# Mutating a minibinder against a Thermosipho BirA protein

The target is the BirA family biotin operon repressor/biotin-[acetyl-CoA-carboxylase] ligase from Thermosipho.

Target sequence: MLEKSKLICFDKINSTNTYVKENYKNLDNGTIVLAKVQTQGRGRLGRVWISQEGGLWFSILFKKNLKYPNFYTKLSAITLLSILKNLKISAKIKWPNDIFFKGKKLSGILTEIISKNGKVQAIVVGIGLNVNNETPPEGTSVSKVTGKKFEINLILEIFINKFNIYYKFFRLFPFLLTIAWKKNLIFKRNDTINGYKIKKITSEYLIVQKNDFKKKISSIHELEGG

Starting minibinder: MEEDKKVVERLMKIVEDLKKEGDDGDDDDEDAEALRKKFKEAIKENKNEELFEILMMLLSTGDVLDFSEDQYRKLKEAIEELKRRRR

Folding the sequences together gives this model.
């Protein structure tokens, strides 16, 4: 699925997701775009992803099997958790796609769909993992947690290998991917967040209830305002 | 042939236990039900060689599926049984 021979590297770029979105017609399925620094790194809902040197900042282009974009998002999250577990970091998923350890953000995943005339043309999965880089106070890094520095290209190589193994298996049994993803969530069904009880969890939305009011949310931030 | 059925039954038991652990016992996701049926069919149609490869791949996912020691043991026993038959 992913091949190291399809790796494109930049020292500095605005965003790896932006590069893939602008160039996807001339890129192969499974192309990886890696940057040492992103000057305009993006998170979900217009948020900024700080992407200084020392972290792992890359995007993956998918041009095949585009019916279920969430498959690639979940697969990426699970692959990261497996890597982190091998480093003795028992991280969890903060719904929907953020990787947290002891209340601090290690990684974010941003999946973007490229459509033309109502038809999905490609899926871009952007991944930011804090490794050796400085982080804001609400974040952490692999080096802060372990006390060690790591080679970025080695972590990427491990990601490629694990992603390909998991892709082969979970393509056959995608409901097991959903089970693995749910088992690794910080918040589970029937948990309470800011007075809201979680009634249903999907990769795209939650259904929450407070008193007699149910609502459908696409971000945890929708619960912080009250 | 009968031993193959026993290996499939062990695998399905592991899968059903994982389903219960990862879900609240009520599955409103229609895609998950359809995929569970597909999983059962794929296992039933596989030859011993293909079943061995599926079991090895499932073992490799034990870290992300959070297998219990009992689930690891059952899976490893099924793998070893298939190895013995191929000799």
């Amino acid at each position: 699925m992913l091949e190291k021979s399809k790796l494109i590297c930049f020292d500095k770029i605005n965003s790896t997701n932006t590069y893939v979105k602008e160039n996807y017609k001339n890129l192969d399925n499974g192309t990886i775009v890696l940057a040492k620094v992103q000057t305009q790194g993006r998170g979900r809902l217009g948020r900024v992803w700080i992407s200084q040197e020392g972290g792992l900042w890359f995007s993956i282009l998918f041009k095949k099997n585009l019916k279920y974009p969430n498959f690639y998002t979940k697969l990426s999250a699970i692959t990261l958790l497996s890597i982190l577990k091998n480093l003795k970091i028992s991280a969890k998923i903060k719904w929907p796609n953020d990787i947290f350890f002891k209340g601090k953000k290690l990684s974010g995943i941003l999946t973007e769909i490229i459509s033309k005339n109502g038809k999905v043309q490609a899926i871009v999965v952007g991944i930011g993992l804090n490794v050796n880089n400085e982080t804001p106070p609400e974040g952490t890094s692999v080096s802060k947690v372990t006390g060690k520095k790591f080679e970025i290209n080695l972590i990427l190589e491990i990601f490629i290998n694990k992603f390909n193994i998991y892709y082969k298996f979970f393509r056959l049994f995608p409901f097991l991917l959903t089970i693995a993803w749910k088992k690794n969530l910080i918040f589970k069904r029937n948990d309470t967040i800011n007075g809201y009880k979680i009634k249903k969890i999907t990769s795209e939305y939650l259904i929450v209830q407070k008193n007699d009011f149910k609502k459908k949310i696409s971000s945890i931030h929708e619960l912080e305002g009250g | 042939m009968e031993e193959d059925k026993k290996v499939v039954e062990r695998l399905m038991k592991i899968v059903e236990d994982l389903k219960k652990e990862g879900d609240d016992g009520d599955d409103d996701d229609e895609d998950a039900e359809a995929l569970r049926k597909k999983f059962k069919e794929a296992i039933k149609e596989n030859k011993n060689e293909e079943l061995f490869e599926i079991l090895m791949m499932l073992l490799s996912t034990g870290d992300v599926l959070d297998f219990s020691e009992d689930q690891y043991r059952k899976l490893k026993e099924a793998i070893e049984e298939l190895k013995r038959r191929r000799r």

All structures and binding changes here are computed, not measured, and reflect how a structure predictor rates each variant's interface.

## Trial 1: E21D

The binder's Glu21, in helix 1, forms a salt bridge with the target's Lys183. Shortening it to aspartate is predicted to be tolerated, with no real gain, so the starting design remains the current lead. The pose shifts, but Asp21 keeps the bridge, suggesting that either acid can serve here.

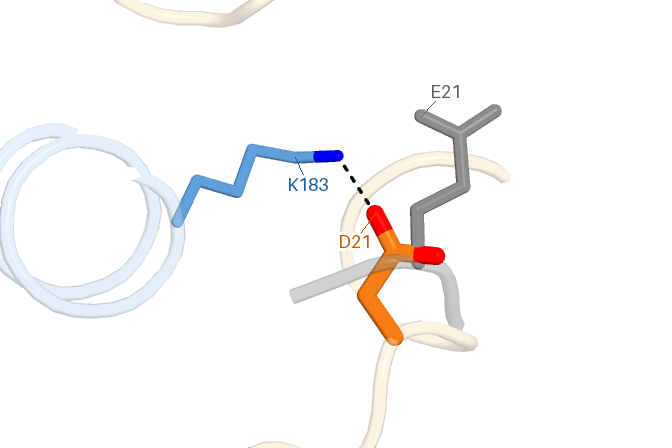
E21D beside the target's Lys183, with the old side chain in gray, the new one in orange and target residues in blue. Here and below, any dashes link polar atoms that lie close in one sampled model; a bond that most other predictions lack is treated as absent in the text.

## Trial 2: D31E and L35M

Both mutations fall in binder helix 2, where Asp31 has no steady partner and Leu35 rests against the target's Phe175. The pair is predicted to boost binding greatly, and the variant becomes the current lead.

Glu31 lies against the target's Phe175 and hydrogen-bonds to its backbone, while Met35 spans the target's Phe173, Phe175 and Leu176. The binder's Asp28 and Ala32 also settle onto that Phe175 ring. Longer, flexible side chains probably cover this hydrophobic patch better, though the credit cannot be divided between them.

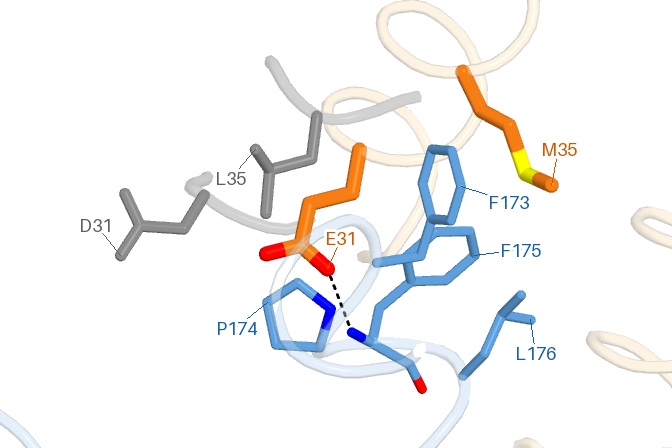
D31E and L35M near the target's Phe173, Pro174, Phe175 and Leu176, with the old binder laid onto the new pose.

## Trial 3: D23G

Asp23, in the binder loop after helix 1, makes no lasting contact with the target. With glycine there, the modelled interaction is essentially unchanged, and the current lead stays. Gly23 forms a backbone hydrogen bond to the target's Arg189, which apparently adds little.

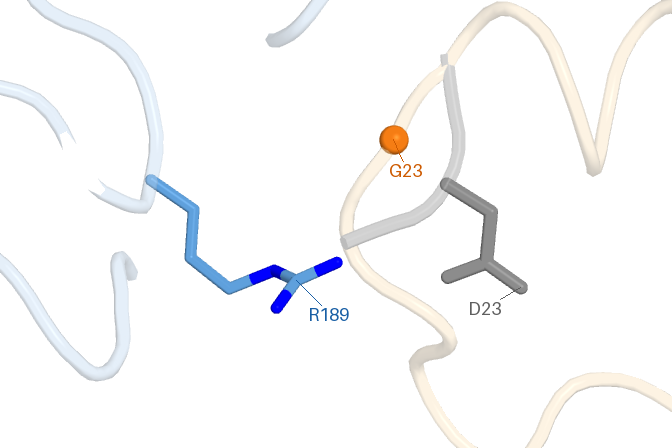
D23G and the target's Arg189.

## Trial 4: M57W

Met57, in binder helix 3, lies against the target's Lys168 and Phe169. Tryptophan in its place is strongly disfavored by the calculation and is dropped. Trp57 touches the same residues, so the contacts do not explain the loss. A broad, rigid ring may fit poorly where methionine can bend.

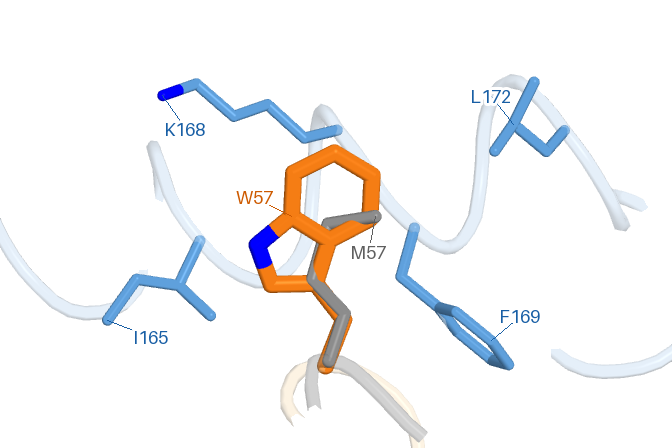
M57W among the target's Ile165, Lys168, Phe169 and Leu172.

## Trial 5: K38M and M57Y

The binder's Lys38, in helix 2, leans on the target's Phe173, and its Met57 meets the target's Lys168 and Phe169. Changing them to methionine and tyrosine is predicted to be very damaging, so neither is kept. The variant cannot be placed reliably on the target. Given the tryptophan result, a ring at position 57 is a plausible cause, but K38M may contribute.

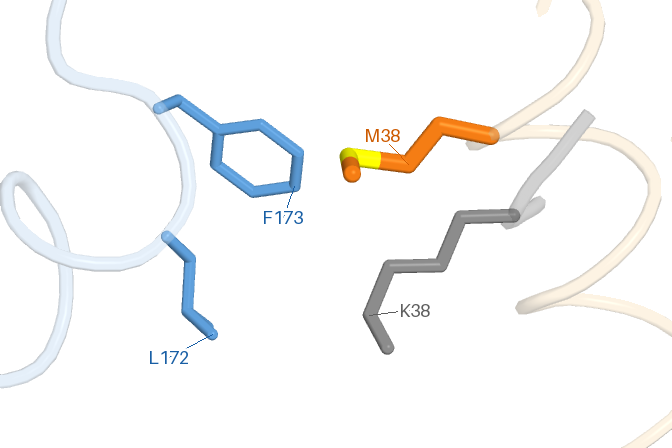
K38M near the target's Leu172 and Phe173, with the variant laid onto the earlier design's pose.

## Trial 6: S60E

Ser60, in binder helix 3, only grazes the target's Ile165 and Tyr166. The calculation is indifferent to glutamate here, leaving the current lead in place. Glu60 reaches the target's Ile165, but a charged side chain probably gains little from this nonpolar neighbor.

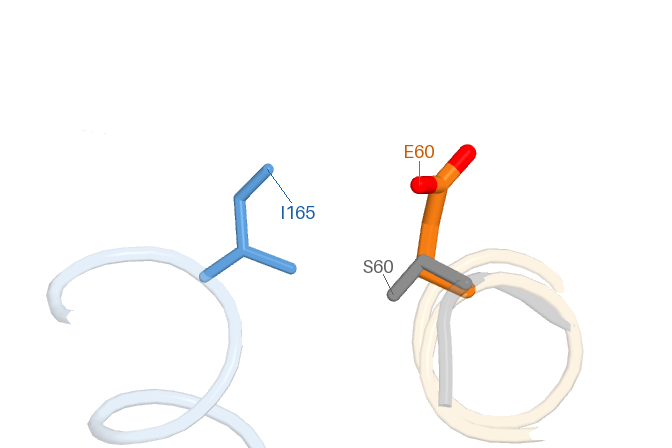
S60E next to the target's Ile165.

## Trial 7: D63V

The binder's Asp63, in helix 3, hydrogen-bonds to the target's Ser82 and Tyr166 and makes a backbone hydrogen bond with its Lys85. Valine is predicted to diminish binding sharply and is discarded.

Val63 merely rests against the target's Lys85. The pose shifts, and the binder's Asp28, Glu31 and Met35 lose packing on the Phe173–Phe175 patch of the target. Valine's side chain cannot accept hydrogen bonds, so the mutation probably removes an anchor that orients the whole binder.

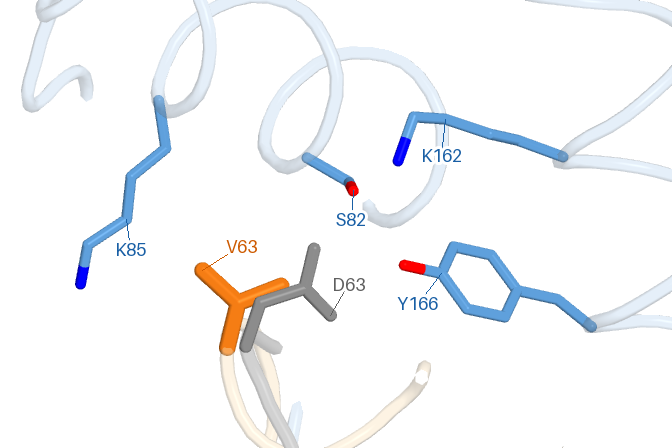
D63V with the target's Ser82, Lys85, Lys162 and Tyr166.

## Trial 8: A32S and M35E

In binder helix 2, Ala32 touches the target's Phe175, and Met35 covers its Phe173, Phe175 and Leu176. With serine and glutamate substituted, the modelled interaction gets weaker, and the current lead stands.

In a shifted pose, Ser32 contacts the target's Pro174 and Phe175, while Glu35 only skims its Arg171, Leu172 and Pro174. The cost of burying a charge on a hydrophobic patch is a likely reason, although the serine could share the blame.

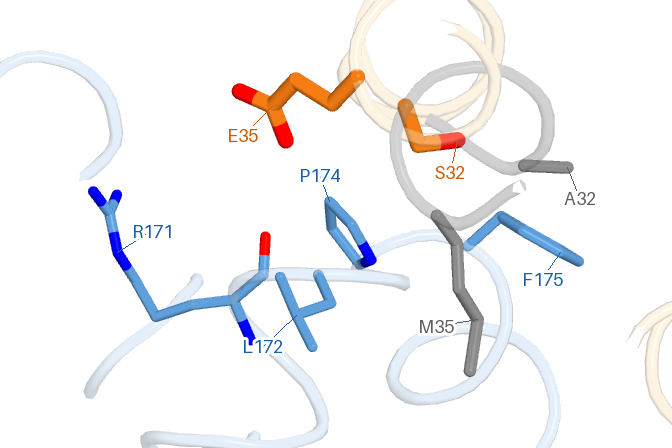
A32S and M35E near the target's Arg171, Leu172, Pro174 and Phe175, with the old binder laid onto the new pose.

## Trial 9: D28R

Asp28, early in binder helix 2, sits against the target's Phe175. Reversing its charge leaves predicted binding about level, and the mutation is not adopted. Arg28 ends up near the target's positively charged Lys182, and the binder's Ala32 loses its packing. That neither seems costly suggests position 28 is peripheral.

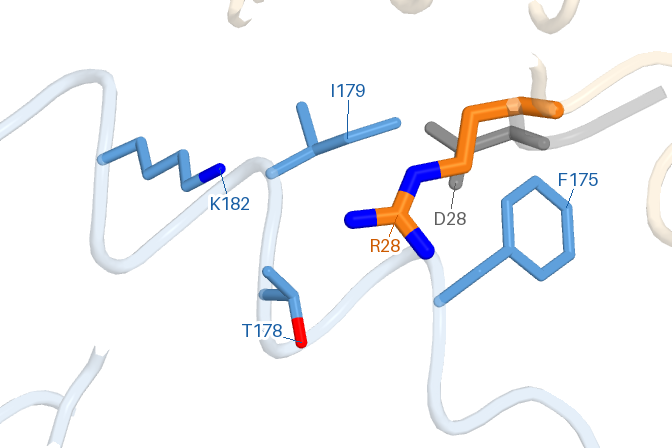
D28R with the target's Phe175, Thr178, Ile179 and Lys182.

## Trial 10: E21K and M57R

The binder's Glu21 pairs with the target's Lys183, while its Met57 contacts the target's Lys168 and Phe169. The calculation heavily disfavors making both positive, so the current lead is retained. No trustworthy binding pose emerges. Each new charge could be repelled by a target lysine, and arginine is also longer than methionine, but the effects cannot be separated.

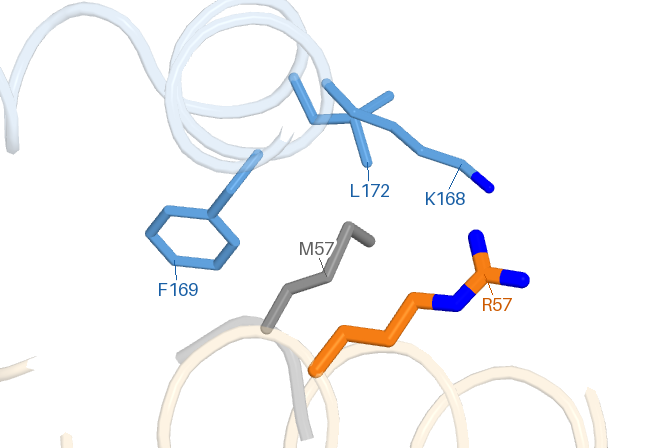
M57R near the target's Lys168, Phe169 and Leu172, with the variant laid onto the earlier design's pose.

## Trial 11: D4N

Asp4, near the start of binder helix 1, has no steady contact with the target. Asparagine is predicted to diminish binding and is left out. Asn4 has no partner either, yet the binder's Asp28, Glu31 and Ala32 come away from the target's Phe175. Nothing in the local contacts explains this distant effect.

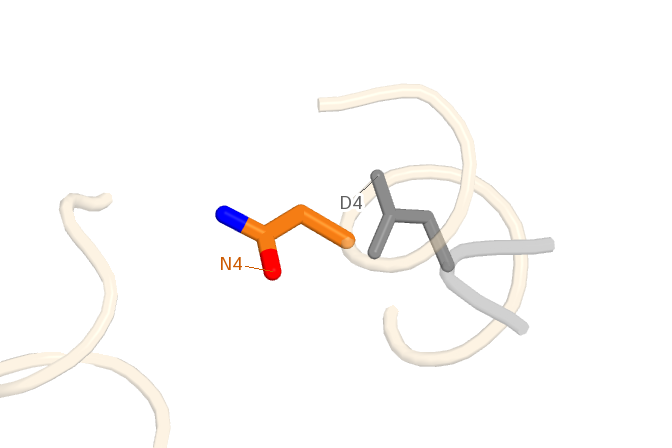
D4N, with no target residue close enough to be drawn.

## Trial 12: L58F

Leu58, in binder helix 3, contacts the target's Phe169. Phenylalanine is predicted to be advantageous, making this variant the current lead.

Phe58 keeps that contact and extends to the target's Leu176, while the binder's Ile54 now meets the target's Leu172. The ring probably fills hydrophobic space that leucine leaves open. Adjacent positions on a helix point in different directions, which may be why a ring suits 58 but not 57.

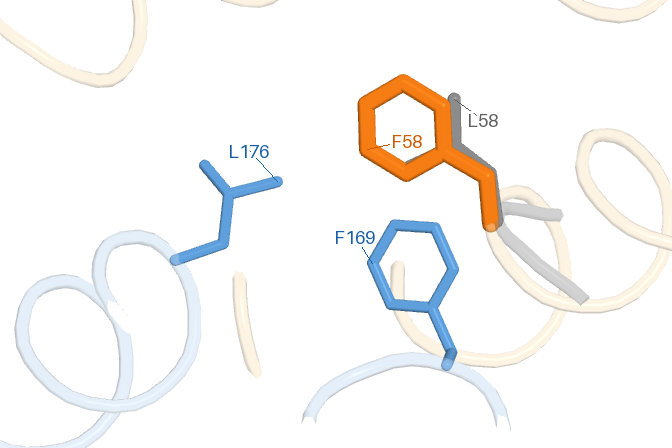
L58F with the target's Phe169 and Leu176.

## Trial 13: D24T

In the current lead, the binder's loop residue Asp24 forms a salt bridge with the target's Arg189. Threonine is predicted to be tolerated but brings no improvement, so it is not kept. Thr24 rests on the target's Ile179 instead, perhaps trading an exposed charge pair for a nonpolar contact of similar worth.

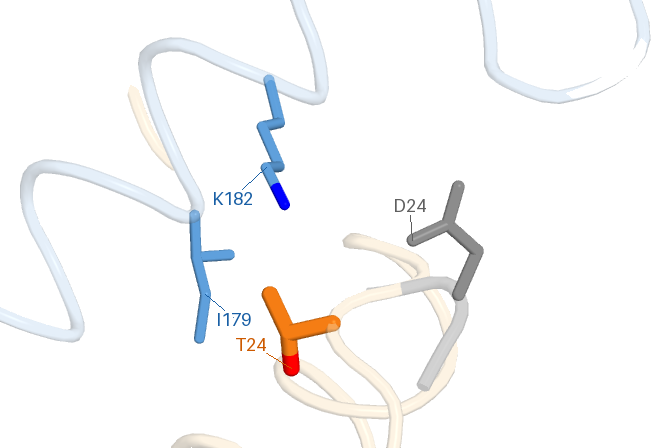
D24T near the target's Ile179 and Lys182, with the old binder laid onto the new pose.

## Trial 14: K19Y and V64I

Lys19, in binder helix 1, just brushes the target's Ile179. Val64, in helix 3, nestles among the target's Ile78, Ser82, Tyr166 and Phe170, with a backbone hydrogen bond to its Asn184. The modelled interaction gets much weaker with tyrosine and isoleucine, and both are set aside.

Each new residue keeps the old contacts, but the binder's Asp28, Glu31 and Ala32 leave the target's Phe175. Isoleucine may overfill a snug pocket, though the contacts do not show which mutation is responsible.

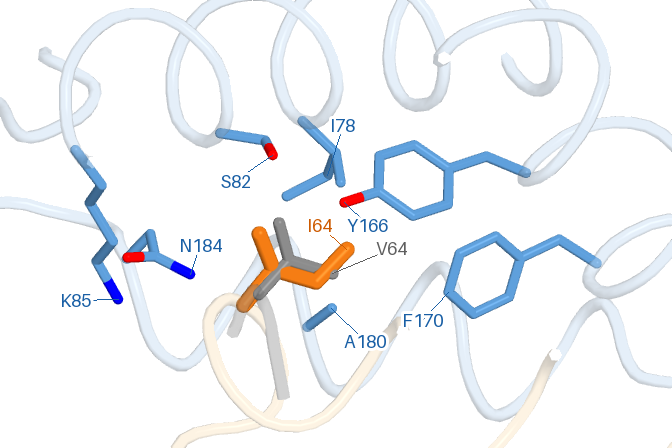
V64I among the target's Ile78, Ser82, Lys85, Tyr166, Phe170, Ala180 and Asn184.

## Trial 15: E31W

The binder's Glu31 lies along the target's Phe175. Tryptophan here is predicted to be highly damaging, so glutamate stays. Trp31 still touches that ring, and the binder's Lys19 joins it, but its Val15, Asp28 and Ala32 lose contact. The bulky side chain seems to crowd out smaller neighbors.

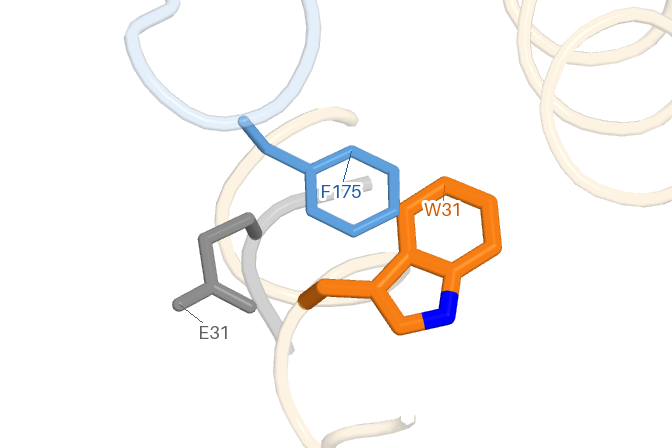
E31W against the target's Phe175.

## Trial 16: G22A

Gly22, at the end of binder helix 1, makes only glancing contact with the target's Ile179, Lys182 and Lys183. Alanine is favored by the calculation and joins the current lead.

Ala22 packs against the target's Ile179 and Lys183. The binder's Lys19 also settles on that isoleucine, and its Asp27 pairs with the target's Lys182, though some helix 3 contacts rearrange. The added methyl probably fills a small gap, and alanine may steady the helix too.

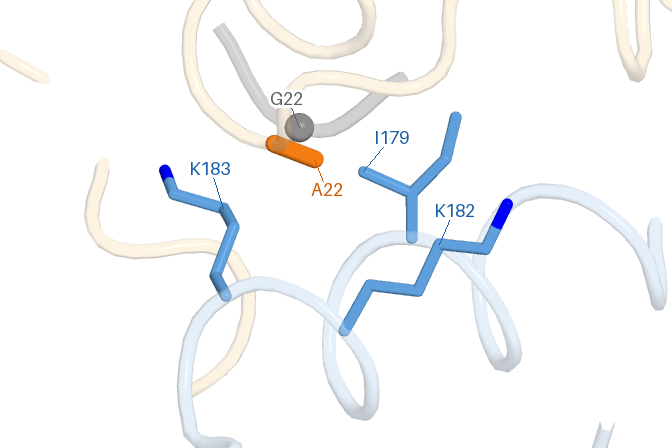
G22A with the target's Ile179, Lys182 and Lys183.

## Trial 17: D66K

Asp66, in the binder loop after helix 3, forms a salt bridge with the target's Lys85. Lysine makes little difference to the modelled interaction, and the current lead holds. Lys66 instead packs against and hydrogen-bonds with the target's Lys183, which may offset the lost bridge.

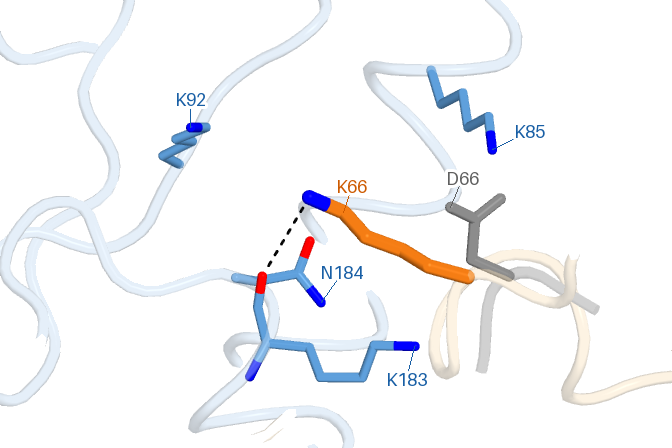
D66K near the target's Lys85, Lys92, Lys183 and Asn184.

## The best design

The best design carries G22A, D31E, L35M and L58F. It is predicted to bind far better than the starting design, and its interface is modelled with confidence.

Final sequence: MEEDKKVVERLMKIVEDLKKEADDGDDDDEEAEAMRKKFKEAIKENKNEELFEILMMFLSTGDVLDFSEDQYRKLKEAIEELKRRRR

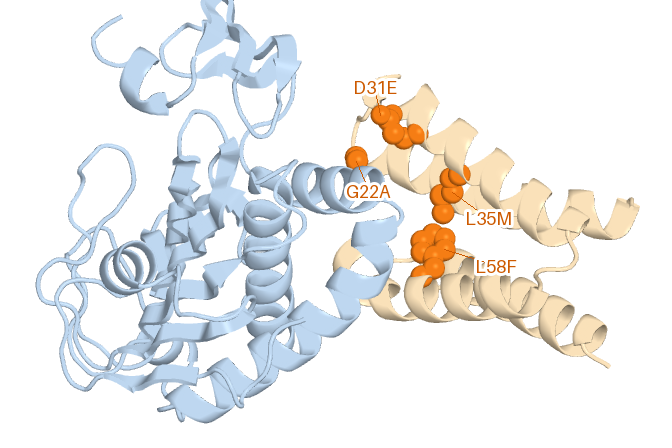
The final complex, with the target in pale blue, the binder in pale orange and side chains that differ from the start as orange spheres.

## What this target wants

The predictions favor well-fitted coverage of the target's hydrophobic surface at Phe169, Phe170, Phe173, Phe175, Leu176 and Ile179. On the binder, that means flexible methionines at 35 and 57, an aromatic ring at 58 and a small alanine at 22. Glu31 is favored in combination with Met35, and Val64 is best left in its pocket by the target's Ile78, Tyr166 and Phe170.

Among polar contacts, the calculation favors keeping the binder's Asp63 to accept hydrogen bonds from the target's Ser82 and Tyr166. Either acid suits binder position 21, opposite the target's Lys183, while positions 23, 24, 28, 60 and 66 each tolerate the substitution tried.

The predictions argue against tryptophan at binder positions 31 and 57, valine at 63 and, for unclear reasons, asparagine at 4. Tyrosine or arginine at 57, glutamate at 35, lysine at 21 and isoleucine at 64 are also suspect, though each appears only alongside another mutation.